# Side chains at the interface of a YfbU minibinder

The surface this binder covers on its target, a YfbU family protein, spans helices and loops where aromatic side chains lie among acidic and basic ones. The minibinder has 63 residues and meets that surface with two helices. All structures and changes in binding described here are predictions, not measurements.

Target sequence: MKLSDGEKIIVLMLTELYEKLGIDGEMDPDFLRSAIFNDKLWGIRWKYTGIPFSEADDPAVVRVVVDILDMWSFIERSYAELNEAQKAELATHVPHFGKDPKFHGFDGNNEGEYMGTALFLVNELERFEEFKGRSFNCHHPSIEMHRRMLEVFEPIRKGLGFRSLSIGELATILNAQVHPSAREA

Starting binder: MTKEELLKRFEKVLEKLEEELEELRKRFGGNPEENDEFEWQKRYIRNDANFKLRKILKKIEAQ

Predicted complex (target, then binder):
Amino acid sequence: MKLSDGEKIIVLMLTELYEKLGIDGEMDPDFLRSAIFNDKLWGIRWKYTGIPFSEADDPAVVRVVVDILDMWSFIERSYAELNEAQKAELATHVPHFGKDPKFHGFDGNNEGEYMGTALFLVNELERFEEFKGRSFNCHHPSIEMHRRMLEVFEPIRKGLGFRSLSIGELATILNAQVHPSAREA
Amino acid sequence: MTKEELLKRFEKVLEKLEEELEELRKRFGGNPEENDEFEWQKRYIRNDANFKLRKILKKIEAQ
Repeated sequence: MKLSDGEKIIVLMLTELYEKLGIDGEMDPDFLRSAIFNDKLWGIRWKYTGIPFSEADDPAVVRVVVDILDMWSFIERSYAELNEAQKAELATHVPHFGKDPKFHGFDGNNEGEYMGTALFLVNELERFEEFKGRSFNCHHPSIEMHRRMLEVFEPIRKGLGFRSLSIGELATILNAQVHPSAREA
Repeated sequence: MTKEELLKRFEKVLEKLEEELEELRKRFGGNPEENDEFEWQKRYIRNDANFKLRKILKKIEAQ
């Protein structure tokens, strides 16, 4: 979705009228302002699925971030379902990343578009709410690490449905966090 | 929260999921299962609903 500067001004003025008049309708003025001010206009199409907007591609960053959050949703949920003996077993297979695996976000200095997209999805679109309230800034480069994990996860995801990841699957995905040059140790 | 209230929330999540999937199919028309964009959007919509449903079930089981 694209809005001209004039269209943005009109929408912002309408949101002020909504609030002044106390209108409790289908449109959320706080959300619309957030989408404009954060430059997340694609989010309007995601929120109002009943409106027949013209087909438009989402920014590429949205697809990547959604795939990363989807993957971590499965990782964290599957880990939480393990008992203590299973958690200990996972830790023997995944010595660096096998204890309490969690999504820690993106590099706020160099991956700001990814971090901002994740924050908007979770806080404004209320998607992937299991990540709400976290810092999404891990303070180090993370995109290549997440892409290595996604390469392992994607074949599993195709057949996954709603089942939890096995310990073997968790181990394979989590070990992909280790850079290939470090895995040879 | 009562078991009856939790079951009502469960039904609401399922109803919302069905609505979102139906709207998604309408957008892609033709043969949506062969469209990569449709399959991608369906994937995250279903996972988000699954999280909400699992969370409600855990609360019911804790009663």

Mutations are always in the binder. Each variant is built from and compared with the baseline, the best design so far.

## The central aromatic patch and its edges

Problem 1. How does the starting binder respond to E20S and F28I in helix 1, with W40R and N47F in helix 2?

Solution. The variant ranks far lower. It has no reliable modelled pose, but the baseline shows what is removed: Glu20 pairs with target Arg127, while Trp40 lies against target Trp46, Arg63 and Val66 and hydrogen-bonds to target Asp67. Arginine probably replaces that broad ring poorly, though any of the mutations may contribute.

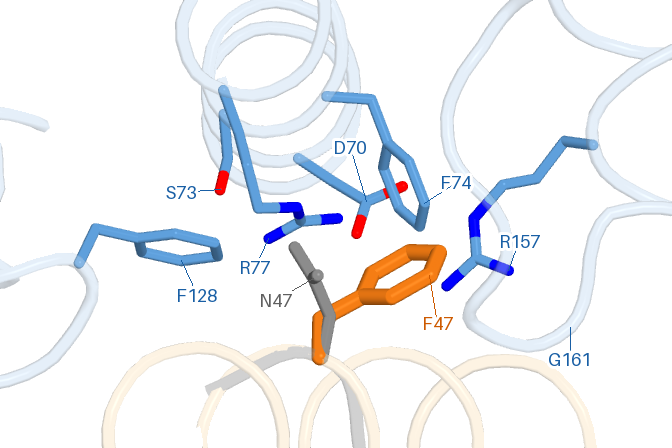
N47F overlaid on the baseline pose near target Asp70 and Phe74, with the old side chain gray, the new one orange and target residues blue. Throughout, dashed lines are the polar contacts of just the one model drawn; the discussion ignores those that don't recur across predictions.

Problem 2. What follows from R27E in helix 1 and Y44W in helix 2?

Solution. The pair is predicted to impair binding. In the baseline, Arg27 sits near target Arg45, and Tyr44 rests on target Trp46 and Val66. A larger ring may fit poorly there, but the variant cannot be placed with confidence.

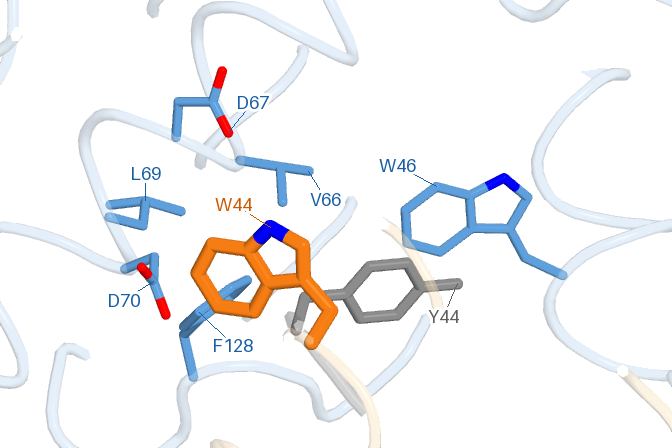
Y44W overlaid on the baseline pose, beside target Trp46 and Val66.

Problem 3. How do E37Y, R46L, N47F and R54K, all in helix 2, fare?

Solution. The ranking is about unchanged. Phe47 trades a hydrogen bond to target Asp70 for broader packing around target Phe74, and Leu46 still touches target Phe162. Tyr37 gives up a salt bridge to target Arg63 but hydrogen-bonds to target Asp58, while Lys54 loses the bridge to target Glu81. Gains and losses may cancel, and the baseline stays.

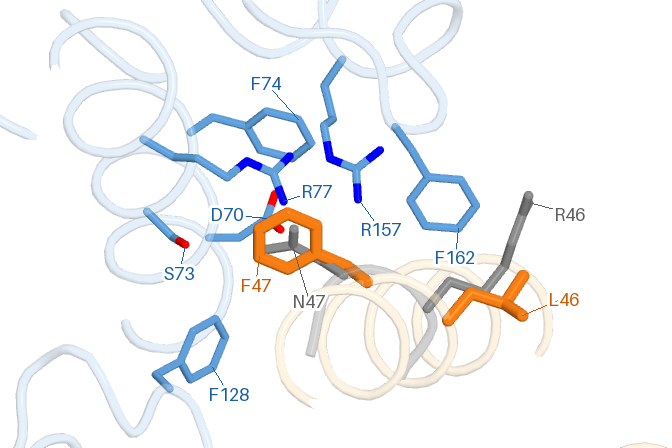
N47F and R46L with target Asp70, Phe74 and Phe162.

## Helix 2 and target Phe162

Problem 4. What does R46E do alone?

Solution. It is favored by the calculation and joins the baseline. Both side chains touch target Phe162, and binder Phe51 gains contact with target Glu129. The reversed charge may suit a helix carrying Arg43 near target Arg157, though the contacts do not establish this.

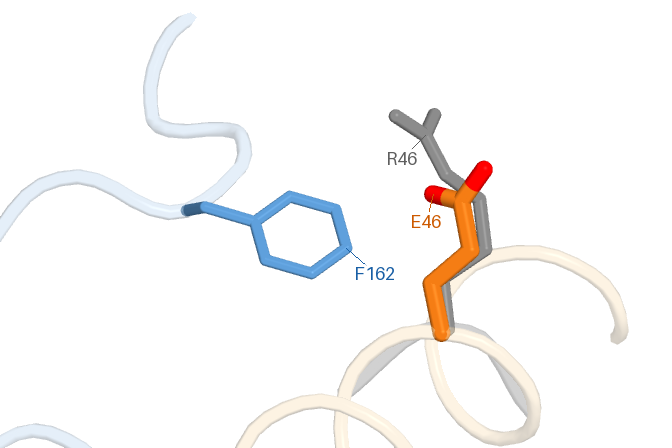
R46E beside target Phe162.

Problem 5. What happens with E37F, W40E, E46I and F51Y?

Solution. This variant comes out far behind in the prediction, with no dependable pose. It removes Glu37, which pairs with target Arg63, and the Trp40 ring. Glutamate at 40 offers less packing surface and could repel target Asp67, although its effect is not isolated.

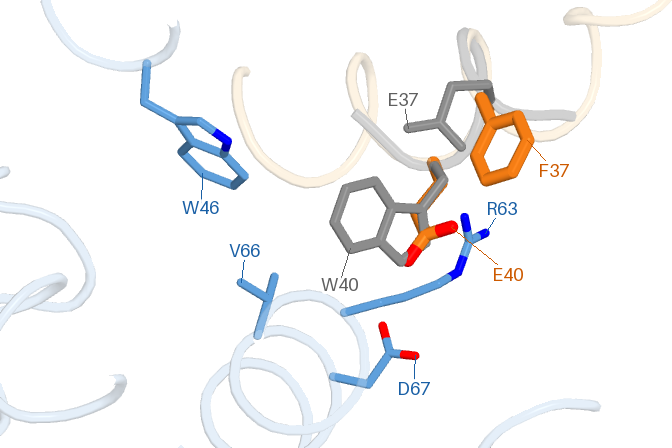
W40E and E37F overlaid on the baseline pose, near target Trp46, Arg63 and Asp67.

Problem 6. How does E46I fare by itself?

Solution. It ranks lower. Isoleucine touches target Phe162 just as glutamate does, so the contacts leave the difference unexplained. An aromatic neighbor does not necessarily call for a hydrophobic partner.

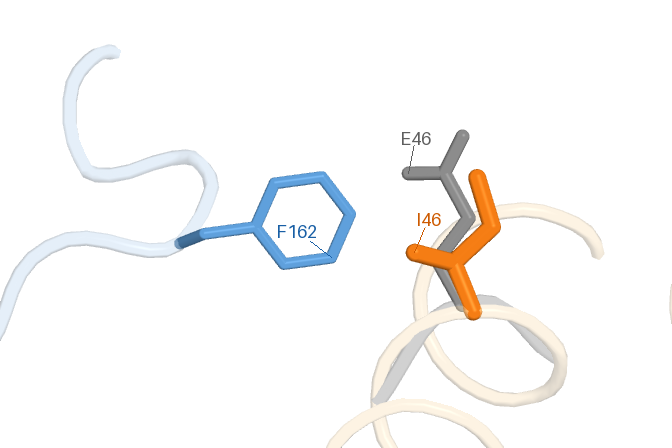
E46I beside target Phe162.

## The target loops around the central patch

Problem 7. What is the effect of D36E and A49Y in helix 2?

Solution. The variant is expected to be a much stronger binder and becomes the baseline. Neither acid at 36 makes a steady contact here, and Tyr49 only grazes target Arg127, which alanine does not reach. Binder Asp48, however, gains packing and a salt bridge with that arginine, plus a hydrogen bond to the backbone of target Phe128. The benefit may therefore be indirect, despite lost contacts at binder Arg43 and Arg54.

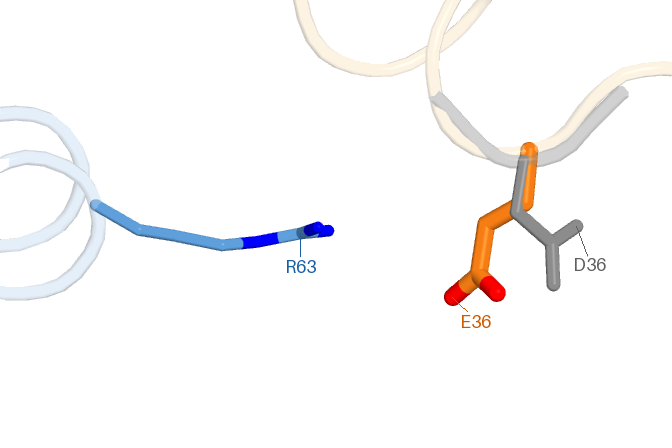
D36E with target Arg63.

Problem 8. What comes of E23N in helix 1, N35D in the connecting loop, and Q41R and N50Y in helix 2?

Solution. Together they are predicted to improve binding, and all are carried forward. Asn23 preserves the hydrogen bond to target Thr49, and position 35 still has no steady partner. Arg41 adds a salt bridge to target Asp58, despite lying near target Arg45. Tyr50 extends packing from target Phe162 to target Arg77. Either addition could explain the gain.

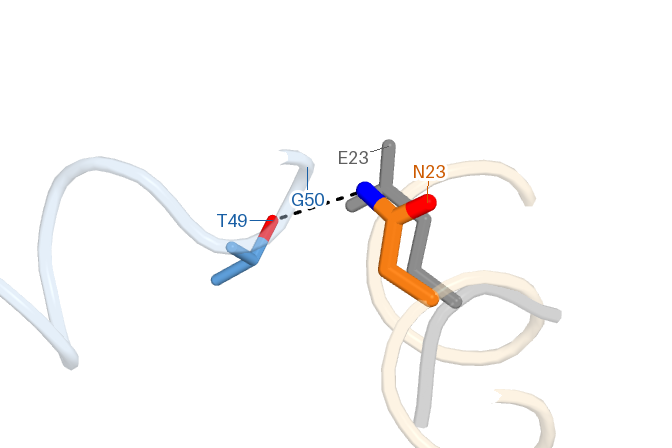
E23N near target Thr49 and Gly50.

Problem 9. Where do E20D, N23S, R27E and D48E leave the design?

Solution. They are strongly disfavored by the calculation, and no trustworthy pose emerges. In the baseline, Glu20 and Asp48 both pair with target Arg127, Asn23 bonds to target Thr49, and Arg27 pairs with target Glu55. Even swaps that conserve charge alter reach, which may upset this network.

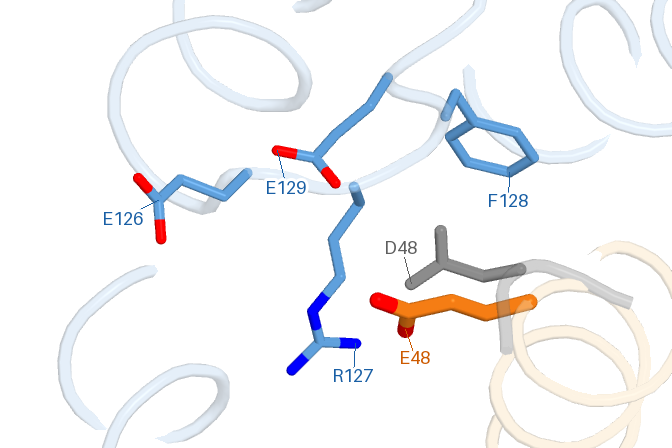
D48E beside target Arg127 and Phe128.

Problem 10. How does R41K combine with E46W?

Solution. The variant ranks far lower. Lys41 keeps the bridge to target Asp58, and Trp46 still touches target Phe162, so these contacts explain little. Losing Glu46 may contribute, as E46I suggests.

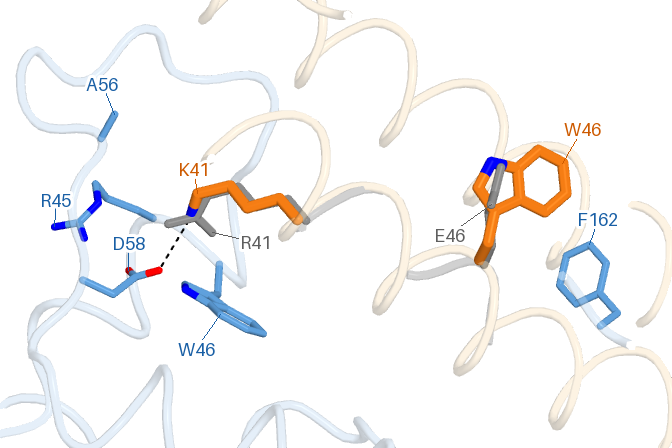
R41K and E46W with target Arg45, Asp58 and Phe162.

## The charged rim and neighboring rings

Problem 11. What does F51H do in helix 2?

Solution. The prediction is essentially level, and Phe51 stays. Histidine lies against target Glu130 as phenylalanine does, suggesting that either flat ring serves, although binder Asp48 loses its bridge to target Arg127.

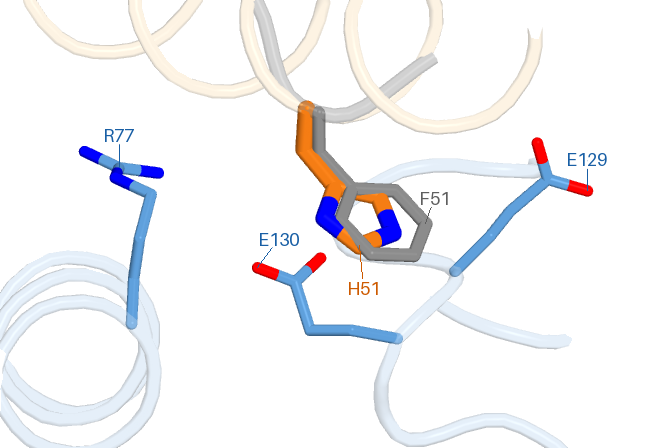
F51H near target Glu129 and Glu130.

Problem 12. What results from R27E, E36L, E46I and Y49W?

Solution. A much weaker binder is expected. Position 27 switches its salt bridge from target Glu55 to target Arg45, Leu36 loses the bridge that Glu36 now makes to target Arg63, and Trp49 only brushes target Arg127. Binder Arg41 also loses its bridge to target Asp58. These losses, with that of Glu46, may outweigh the relief of repulsion at 27.

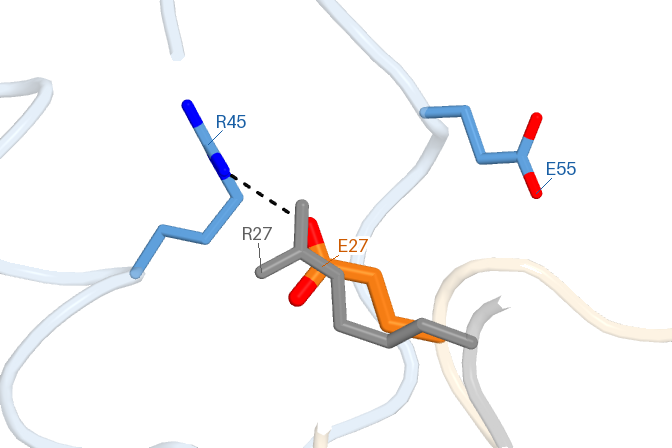
R27E with target Arg45 and Glu55.

Problem 13. How do E20N and N23Q fare in helix 1?

Solution. They come out far behind in the prediction. Neutral Asn20 cannot form the salt bridge to target Arg127, and binder Asp48 loses its bridge too. The longer Gln23 touches target Thr49 without hydrogen-bonding. Both charge and reach plausibly matter.

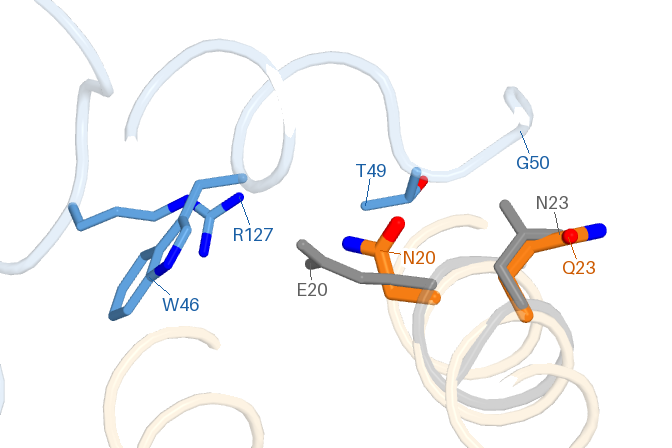
N23Q and E20N with target Thr49 and Arg127.

Problem 14. What happens when Y50E and F51R replace rings with charges?

Solution. The calculation disfavors the pair. Glu50 keeps contact with target Phe162 but loses target Arg77. Binder Arg51 pairs with target Glu130, yet also approaches the positive target Arg77. The new salt bridge may not repay the repulsion and lost ring packing.

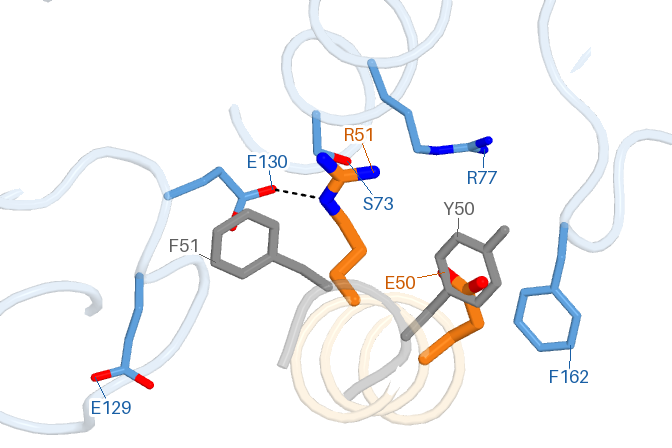
F51R and Y50E near target Arg77, Glu130 and Phe162.

Problem 15. What do E36W and I45Y do in helix 2?

Solution. They are predicted to impair binding greatly. Trp36 rests on target Arg63 in place of a salt bridge, and Tyr45 lies against target Arg127, which isoleucine scarcely reaches. Lost charge pairing or a shifted fit could be responsible, the latter suggested by new contacts from binder Arg27 around target Thr49.

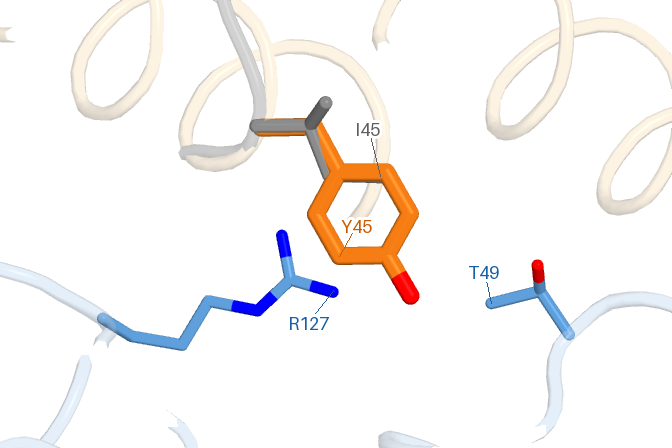
I45Y beside target Thr49 and Arg127.

Problem 16. How do R27F, Y44N, Y50D and F51Y compare with the baseline?

Solution. The variant ranks lower. Phe27 forfeits the bridge to target Glu55, Asn44 loses contact with target Trp46, and Asp50 loses target Arg77. Tyr51 adds contact with target Glu129. The smaller side chains at 44 and 50 probably cost packing, though neither is tested alone.

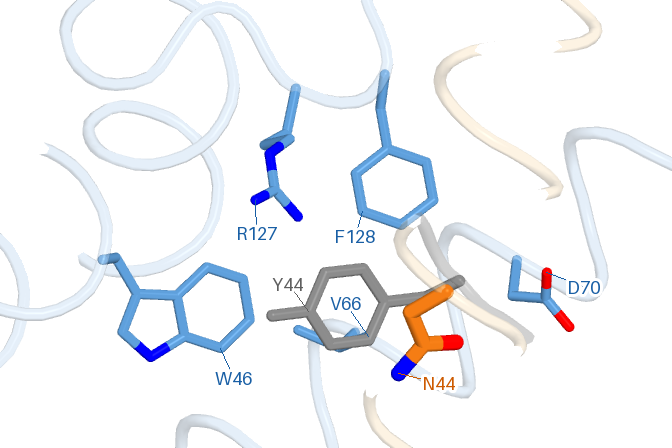
Y44N near target Trp46 and Val66.

## The whole interface

The best design is the variant from Problem 8, which ranks far higher than the start and has a confidently predicted interface. It carries E23N, N35D, D36E, Q41R, R46E, A49Y and N50Y.

Final binder: MTKEELLKRFEKVLEKLEEELENLRKRFGGNPEEDEEFEWRKRYIENDYYFKLRKILKKIEAQ

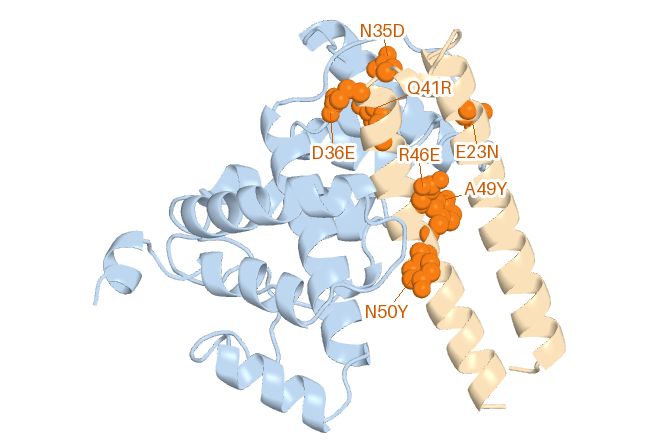
The final complex, with the target pale blue, the binder pale orange and side chains that differ from the start as orange spheres.

The predictions favor aromatic packing surrounded by matched polar groups. Binder Trp40 and Tyr44 cover target Trp46 and Val66, Tyr50 spans target Arg77 and Phe162, and position 51 accepts phenylalanine or histidine. Around them, the preferred pattern is Glu20 and Asp48 for target Arg127, acids at 36 and 37 for target Arg63, and arginines at 27 and 41 for target Glu55 and Asp58. Binder Asn23 and Asn47 supply hydrogen bonds, and Tyr49 is favored together with Glu36.

The calculations argue against replacing the rings with charged or small side chains, and against removing the acids at 20 and 36, although that evidence comes from combined mutations. Single mutations support glutamate at 46 over both arginine and isoleucine.